# Minibinder design review: an HD domain-containing protein from Actinomycetes

Target sequence: MRTLTLAEIETLARQAHAAQTDKAGRPYAEHLAAVAGGVERRGGTPDQIAAAWLHDAVEDDALSSDWLDSAPLTDTTKEIVRALTKRADESPQTYARRILDTPGARLVKEADLAHNADPARLAVLDEPTRTRLTAKYANMRALLGL

Starting binder: SEESEVSEEIEELIRQIIIILARLEENPGDNPPYRLFMLAILLRRLFKALGRAHGHEREHEHRDHDHDH

This is the structural model for those sequences.
Amino acid sequence: MRTLTLAEIETLARQAHAAQTDKAGRPYAEHLAAVAGGVERRGGTPDQIAAAWLHDAVEDDALSSDWLDSAPLTDTTKEIVRALTKRADESPQTYARRILDTPGARLVKEADLAHNADPARLAVLDEPTRTRLTAKYANMRALLGL
Amino acid sequence: SEESEVSEEIEELIRQIIIILARLEENPGDNPPYRLFMLAILLRRLFKALGRAHGHEREHEHRDHDHDH
Repeated sequence: MRTLTLAEIETLARQAHAAQTDKAGRPYAEHLAAVAGGVERRGGTPDQIAAAWLHDAVEDDALSSDWLDSAPLTDTTKEIVRALTKRADESPQTYARRILDTPGARLVKEADLAHNADPARLAVLDEPTRTRLTAKYANMRALLGL
Repeated sequence: SEESEVSEEIEELIRQIIIILARLEENPGDNPPYRLFMLAILLRRLFKALGRAHGHEREHEHRDHDHDH
């Protein structure tokens, strides 16, 4: 079977997350699109853009890991999505090391962090959540050398 | 209401799945990679919606998705 186009991957990712909202109540696909756009603006490859669309699909249980393994995607796209998927009981340090060790994953994670840490997006959250997430994103950026 | 919204979601998902299955049966060579992947997504959404309708829904435990707003 052929691999999917970016347009098809976008449509599939939007469907996979159709019932999901972010912490501010916005459709989750807005985050996915922003991350994909951020990857593109950073000069990302088609595989990295595809991985941006799919980066939370396994973590949020929108797709199974078995389905990702057999999906009509390039091996590079699958490897990046797997690297970005947090594992049970994994430290932030172990997670960051995997990203650094996976070609192309760091750029996708950078775009993800930039959208999550956008001051306008953080500003609409309650103060305890905003403080916690700000510290968390700063720590992840440091671990990735960003 | 939530019960009515979940029931409508289930009905819509079943309709979409039936359409995809009918197209796969009628023209199995027309874009199978995309249709099969979409079918998998819709089935997973349907099973989640059925779990909610039957009171078996579990809020996913706090995942470390703090990059998700």

All structures and effects on binding described here are a model's plausible estimates, and none was measured.

## The binder's C-terminal tail

The first design made the binder replacements Arg45→Gly/Asp66→Gly/His67→Glu/His69→Phe. Arg45, in helix 2, had hydrogen-bonded to target Gln15. In the tail, Asp66 had paired with target Arg132, His67 had grazed target Asp56 and Glu59, and His69 had rested on target Asp22 and Asn116. With these changes, recognition was predicted to continue essentially unaltered, and the starting binder remained the running best. Phe69 settled among target residues including Leu122, Leu125 and Leu133, and Gly66 and Glu67 made backbone hydrogen bonds, but Gly45 had no stable partner. Gains and losses may have cancelled.

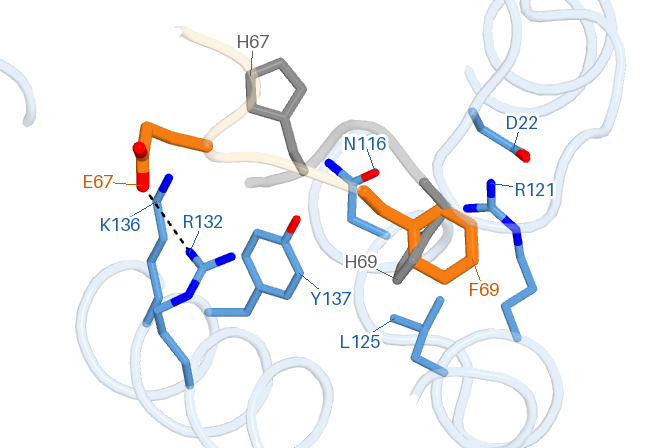
His69→Phe and His67→Glu near target Asp22, Leu125 and Arg132, with old side chains gray, new ones orange and target residues blue. Throughout, dashed lines are the polar contacts of just the one model drawn; the text goes by what most predictions agree on, which may be fewer bonds.

Asp68→Asn altered a tail residue that had only brushed target Lys23 and Tyr137. The variant was predicted to associate more readily and became the running best. Asn68 lay loosely by target Tyr28, Asp112, Asn116 and Tyr137, while binder Met38 and Ile41 gained packing on target Thr11 and Trp67, respectively. Removing a negative charge near target aspartates may have helped, though such faint contacts did not establish a cause.

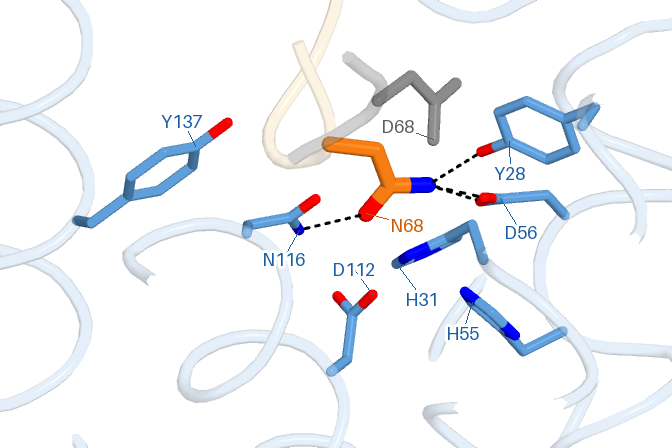
Asp68→Asn with target Tyr28, Asp56, Asp112 and Asn116.

His67→Arg replaced a residue now hydrogen-bonded to target Glu59 and Asn116. Modelled binding paralleled the running best, which was retained. Arg67 formed salt bridges with target Asp56 and Asp60, apparently trading one set of exposed polar contacts for another.

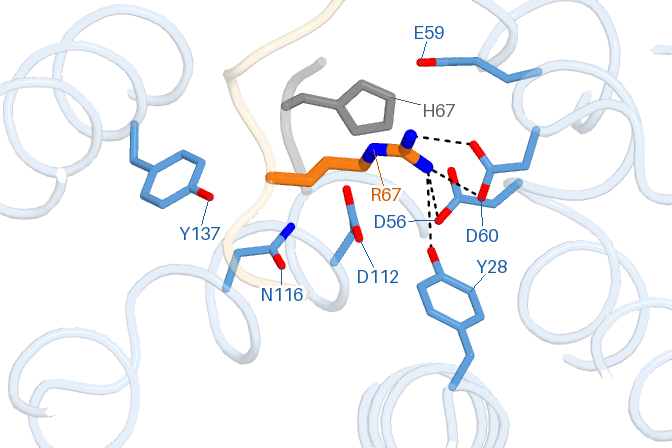
His67→Arg with target Asp56, Glu59 and Asp60.

## Helix 2 and its flanks

Gln16→Pro/Tyr34→Phe/Arg45→Gln/His65→Leu spanned both helices and the tail. Gln16 had skimmed target Gln15, and Tyr34 had packed against target Glu8 and Leu12. Arg45 had hydrogen-bonded to target Gln15, and His65 to the backbone of target Glu59. The set appeared beneficial to predicted binding and was carried forward. Phe34 added target Thr11 to its packing, and Gln45 kept the bonds to target Gln15 while reaching the backbone of Ala16. Pro16 and Leu65 made little or no contact. The two helix 2 changes plausibly improved the fit, but none of the four was isolated.

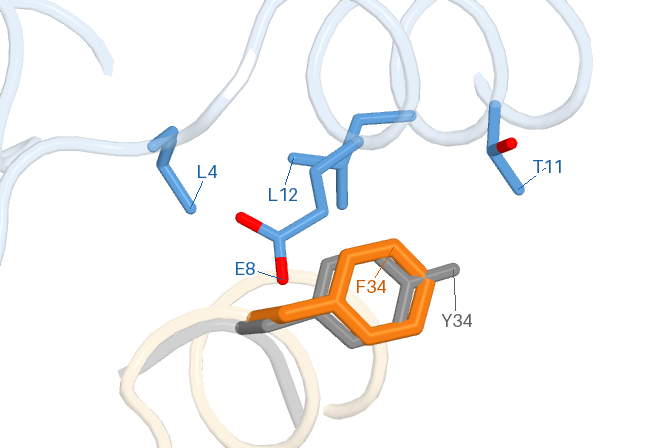
Tyr34→Phe with target Leu4, Glu8, Thr11 and Leu12.

Phe34→Leu/Phe37→Lys/Glu61→Leu/Leu65→Glu included two interface rings. Phe34 had lain on target Glu8, Thr11 and Leu12, and Phe37 on target Trp67, Ser70, Ala71 and Pro72. Binder Glu61 had no lasting contact, and Leu65 had just reached target Lys23. The combination strongly disfavored computed binding and was dropped. No reliable pose emerged. Losing the ring at 34 or placing a charge on a largely nonpolar patch could each have been responsible.

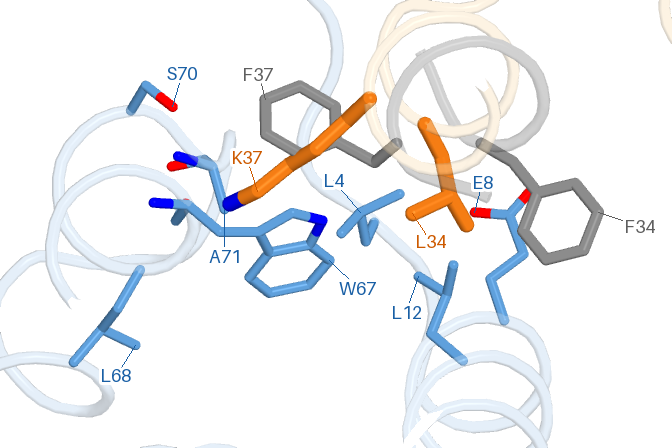
Phe37→Lys and Phe34→Leu laid onto the earlier pose, with target Glu8, Leu12 and Trp67.

Phe34→Met changed only the ring lying on target Glu8, Thr11 and Leu12. In silico, it looked like a large downgrade and was not kept. The model could not place the binder with confidence. Since methionine is also hydrophobic, the site probably needed the flat, rigid surface that phenylalanine and tyrosine share.

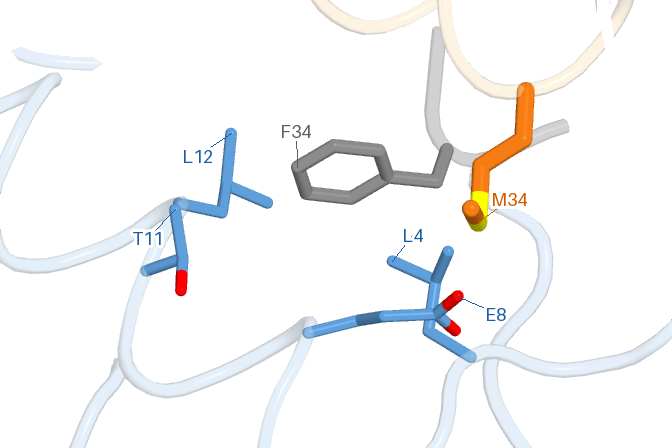
Phe34→Met with target Glu8, Thr11 and Leu12.

Pro33→Glu lay at the start of helix 2, where proline had packed against target Met1 and Pro72. With this replacement, recognition was expected to improve, and the design became the running best. Glu33 kept both contacts and added a salt bridge to target Arg2 and a hydrogen bond to its backbone. Binder Asn31 also regained hydrogen bonds to target Arg2 and Glu8. The long acidic side chain probably anchored this end of the helix to the target's N-terminus.

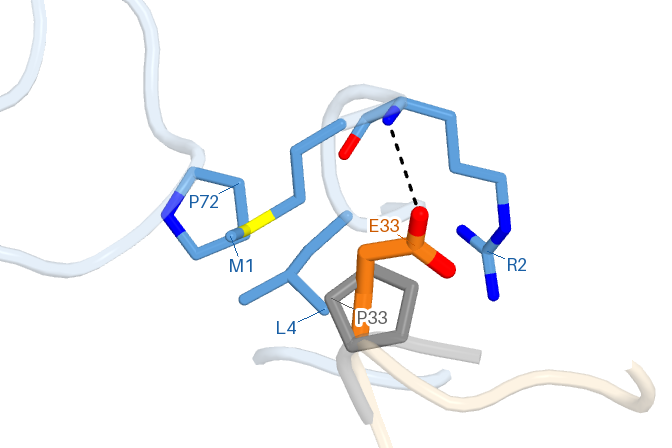
Pro33→Glu with target Met1, Arg2 and Pro72.

Glu33→Asp/Arg44→Lys/Lys48→Arg/Asp66→Tyr altered four salt-bridging residues. Glu33 had paired with target Arg2, Arg44 and Lys48 with target Asp61, and Asp66 with target Arg132 and Lys136. The variant was predicted to associate far less readily and was set aside. Asp33 no longer reached target Arg2, and binder Asn31 lost its hydrogen bonds. Lys44 and Arg48 still paired with target Asp61, but Lys44 lacked arginine's bonds to the target backbone, and Tyr66 merely grazed target Thr21. Preserving charge seemed insufficient without the right reach and geometry, although no single replacement could be blamed.

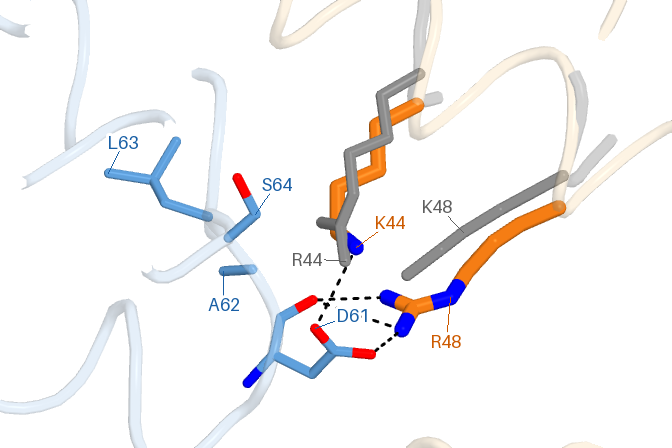
Arg44→Lys and Lys48→Arg with target Asp61, Ala62, Leu63 and Ser64.

## The tail and the middle of helix 2

His69→Gln changed the binder's terminal residue, which by then had no consistent partner. Predicted binding matched the running best, so histidine stayed. Gln69 lightly touched target Asn116, Leu133 and Tyr137, and binder Asp66 lost its salt bridge to target Arg132, suggesting that these tail contacts mattered little.

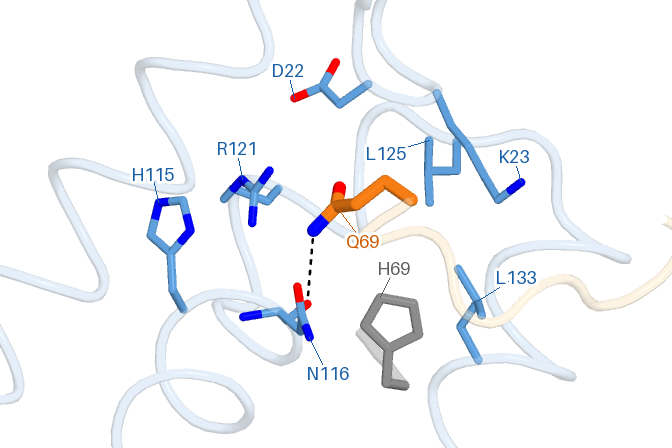
His69→Gln near target Asn116 and Leu133, with the old binder laid onto the new pose.

His67→Arg was tried again, now that the histidine packed against target Tyr28 and hydrogen-bonded to it and to Asp60. It appeared inconsequential for modelled binding and was not adopted. This time Arg67 found no stable partner, so the histidine's contacts were probably dispensable.

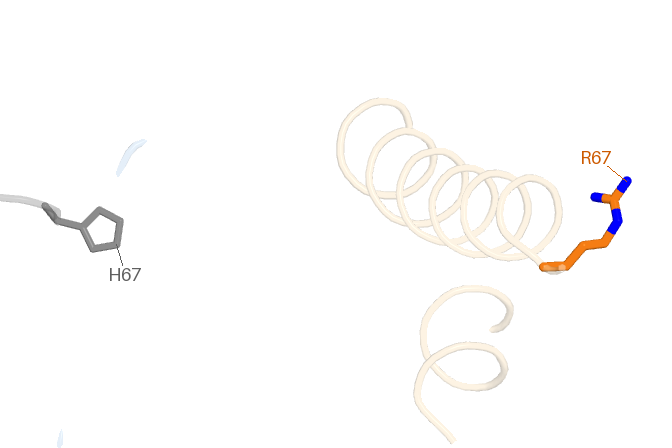
His67→Arg with the old binder laid onto the new pose and no target residue close enough to draw.

Gln45→Trp replaced the helix 2 amide that hydrogen-bonded to target Gln15 and the backbone of Ala16. It heavily disfavored predicted binding and was discarded. The variant had no dependable pose. Because glycine had been tolerated here in an earlier combination, the bulky indole was a likelier cause than the lost hydrogen bonds alone.

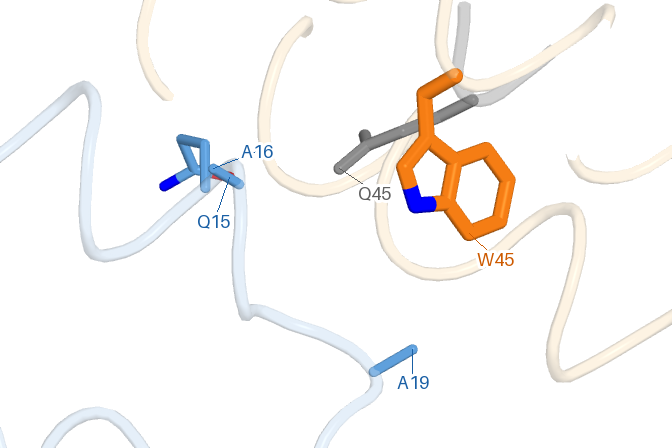
Gln45→Trp with target Gln15, Ala16 and Ala19.

Ile41→Val shortened a central residue packed against target Leu12, Gln15, Ala16, Leu63 and Trp67. Computationally it looked like a wash, and isoleucine was kept. Val41 held all those contacts except target Leu12, so a smaller branched hydrophobe apparently filled the site adequately.

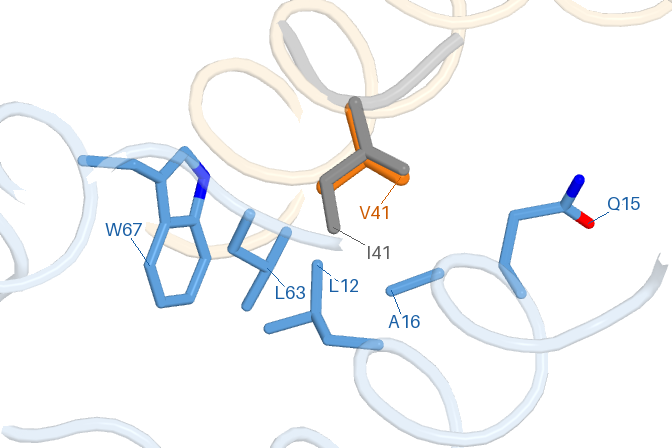
Ile41→Val with target Leu12, Ala16, Leu63 and Trp67.

Asp66→Val removed the tail carboxylate paired with target Arg132 and Lys136. Recognition was expected to stay about the same, and the running best stood. The pose shifted and Val66 made no persistent contact, implying that those salt bridges had contributed little.

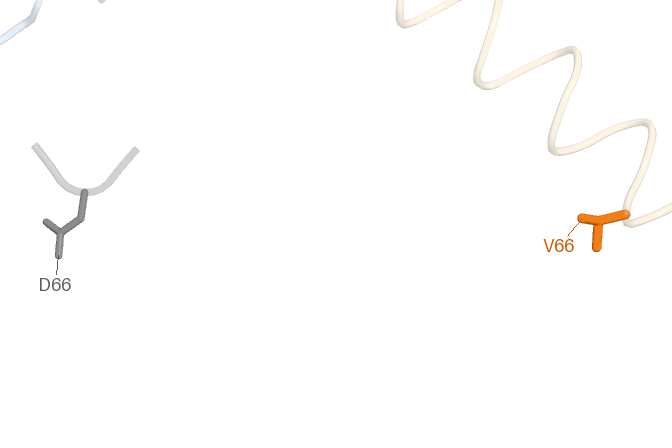
Asp66→Val with the old binder laid onto the new pose and no target residue within drawing range.

## The nonpolar face of helix 2 and the tail's tip

Met38→Ser changed a side chain lying across target Thr11, Leu12 and Gln15. The variant was predicted to associate less readily and was not retained. Ser38 hydrogen-bonded to target Gln15, but the packing disappeared, as did binder Gln45's bond to that target side chain. A small polar group probably could not substitute for methionine's nonpolar coverage.

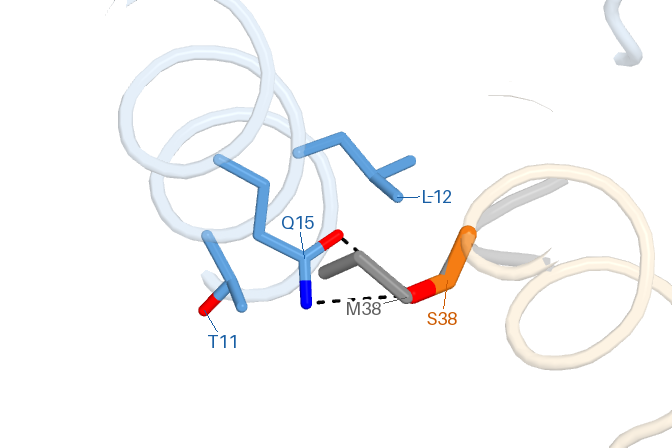
Met38→Ser with target Thr11, Leu12 and Gln15.

Phe37→Ala removed the ring resting on target Trp67, Ser70, Ala71 and Pro72. Computed binding paralleled the running best, which stayed in place. Ala37 packed against target Leu12 and Trp67 and kept the backbone hydrogen bond to the latter. Despite its broad contacts, this ring seemed much less important than Phe34.

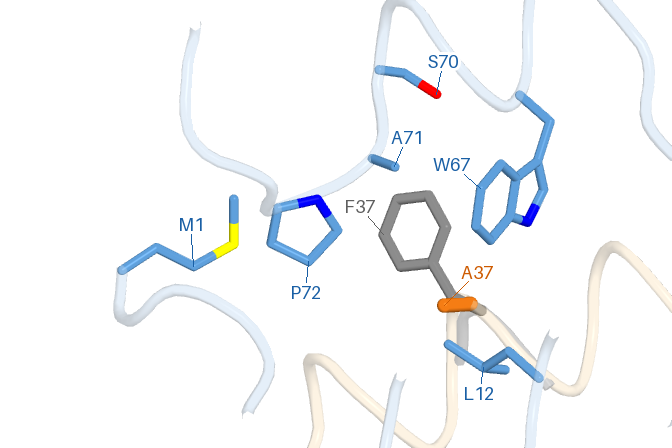
Phe37→Ala with target Leu12, Trp67, Ala71 and Pro72.

His69→Ala trimmed the terminal residue, which still lacked a regular partner. It appeared to make no real difference to predicted binding and was not carried forward. Ala69 made only a backbone hydrogen bond with target Asn116, consistent with a loosely held terminus.

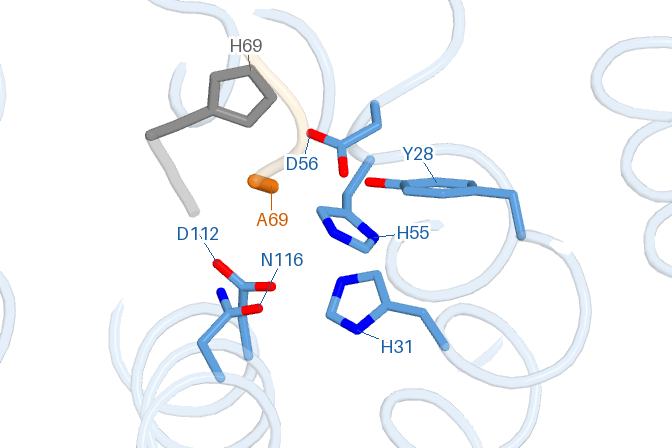
His69→Ala near target Tyr28, Asp112 and Asn116, with the old binder laid onto the new pose.

Glu33→Trp/Phe34→His/Asn68→Met/His69→Gln altered both ends of the interface. Glu33 had paired with target Arg2, and Phe34 had covered target Glu8, Thr11 and Leu12. Asn68 had brushed target Asn116 and Tyr137, while His69 was unengaged. The set sharply disfavored modelled binding and was dropped. No trustworthy pose was found. His69→Gln had been neutral alone, and the lost salt bridge at 33 and more polar ring at 34 were the likeliest causes, though neither was isolated.

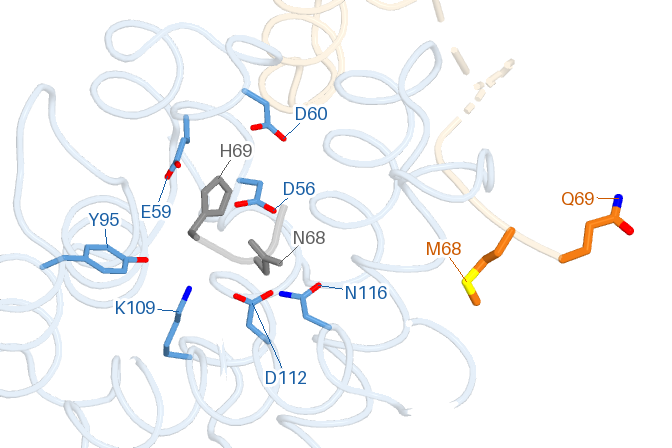
His69→Gln and Asn68→Met laid onto the earlier pose, with target Asp56, Asp112 and Asn116.

## What the target wants from a binder

The best design carried Gln16→Pro/Pro33→Glu/Tyr34→Phe/Arg45→Gln/His65→Leu/Asp68→Asn. It had a confidently modelled interface and was predicted to bind far better than the starting binder.

Final binder: SEESEVSEEIEELIRPIIIILARLEENPGDNPEFRLFMLAILLRQLFKALGRAHGHEREHEHRDLDHNH

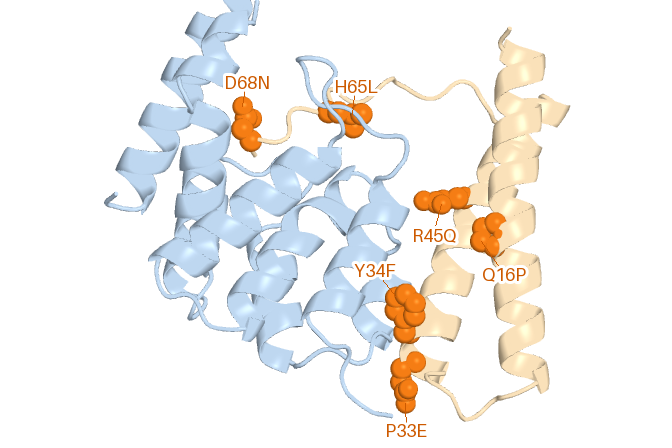
The final complex, with the target pale blue, the binder pale orange and side chains that differ from the start as orange spheres.

The predictions favored an interface carried by binder helix 2. Its nonpolar face did best with phenylalanine at 34 and methionine at 38, over target Thr11 and Leu12. Position 41 accepted isoleucine or valine, and 37 phenylalanine or alanine. At the edges, the predictions favored Glu33 beside target Arg2 and Gln45 beside target Gln15 and Ala16. Arg44 and Lys48, facing target Asp61, seemed worth preserving, although neither was varied alone.

In the binder's tail, asparagine was preferred to aspartate at 68, while positions 66, 67 and 69 tolerated every single replacement tried. The predictions argued against giving up the benzene ring at 34, putting a small polar residue at 38, crowding 45 with a bulky aromatic, or assuming that like-charged side chains were interchangeable.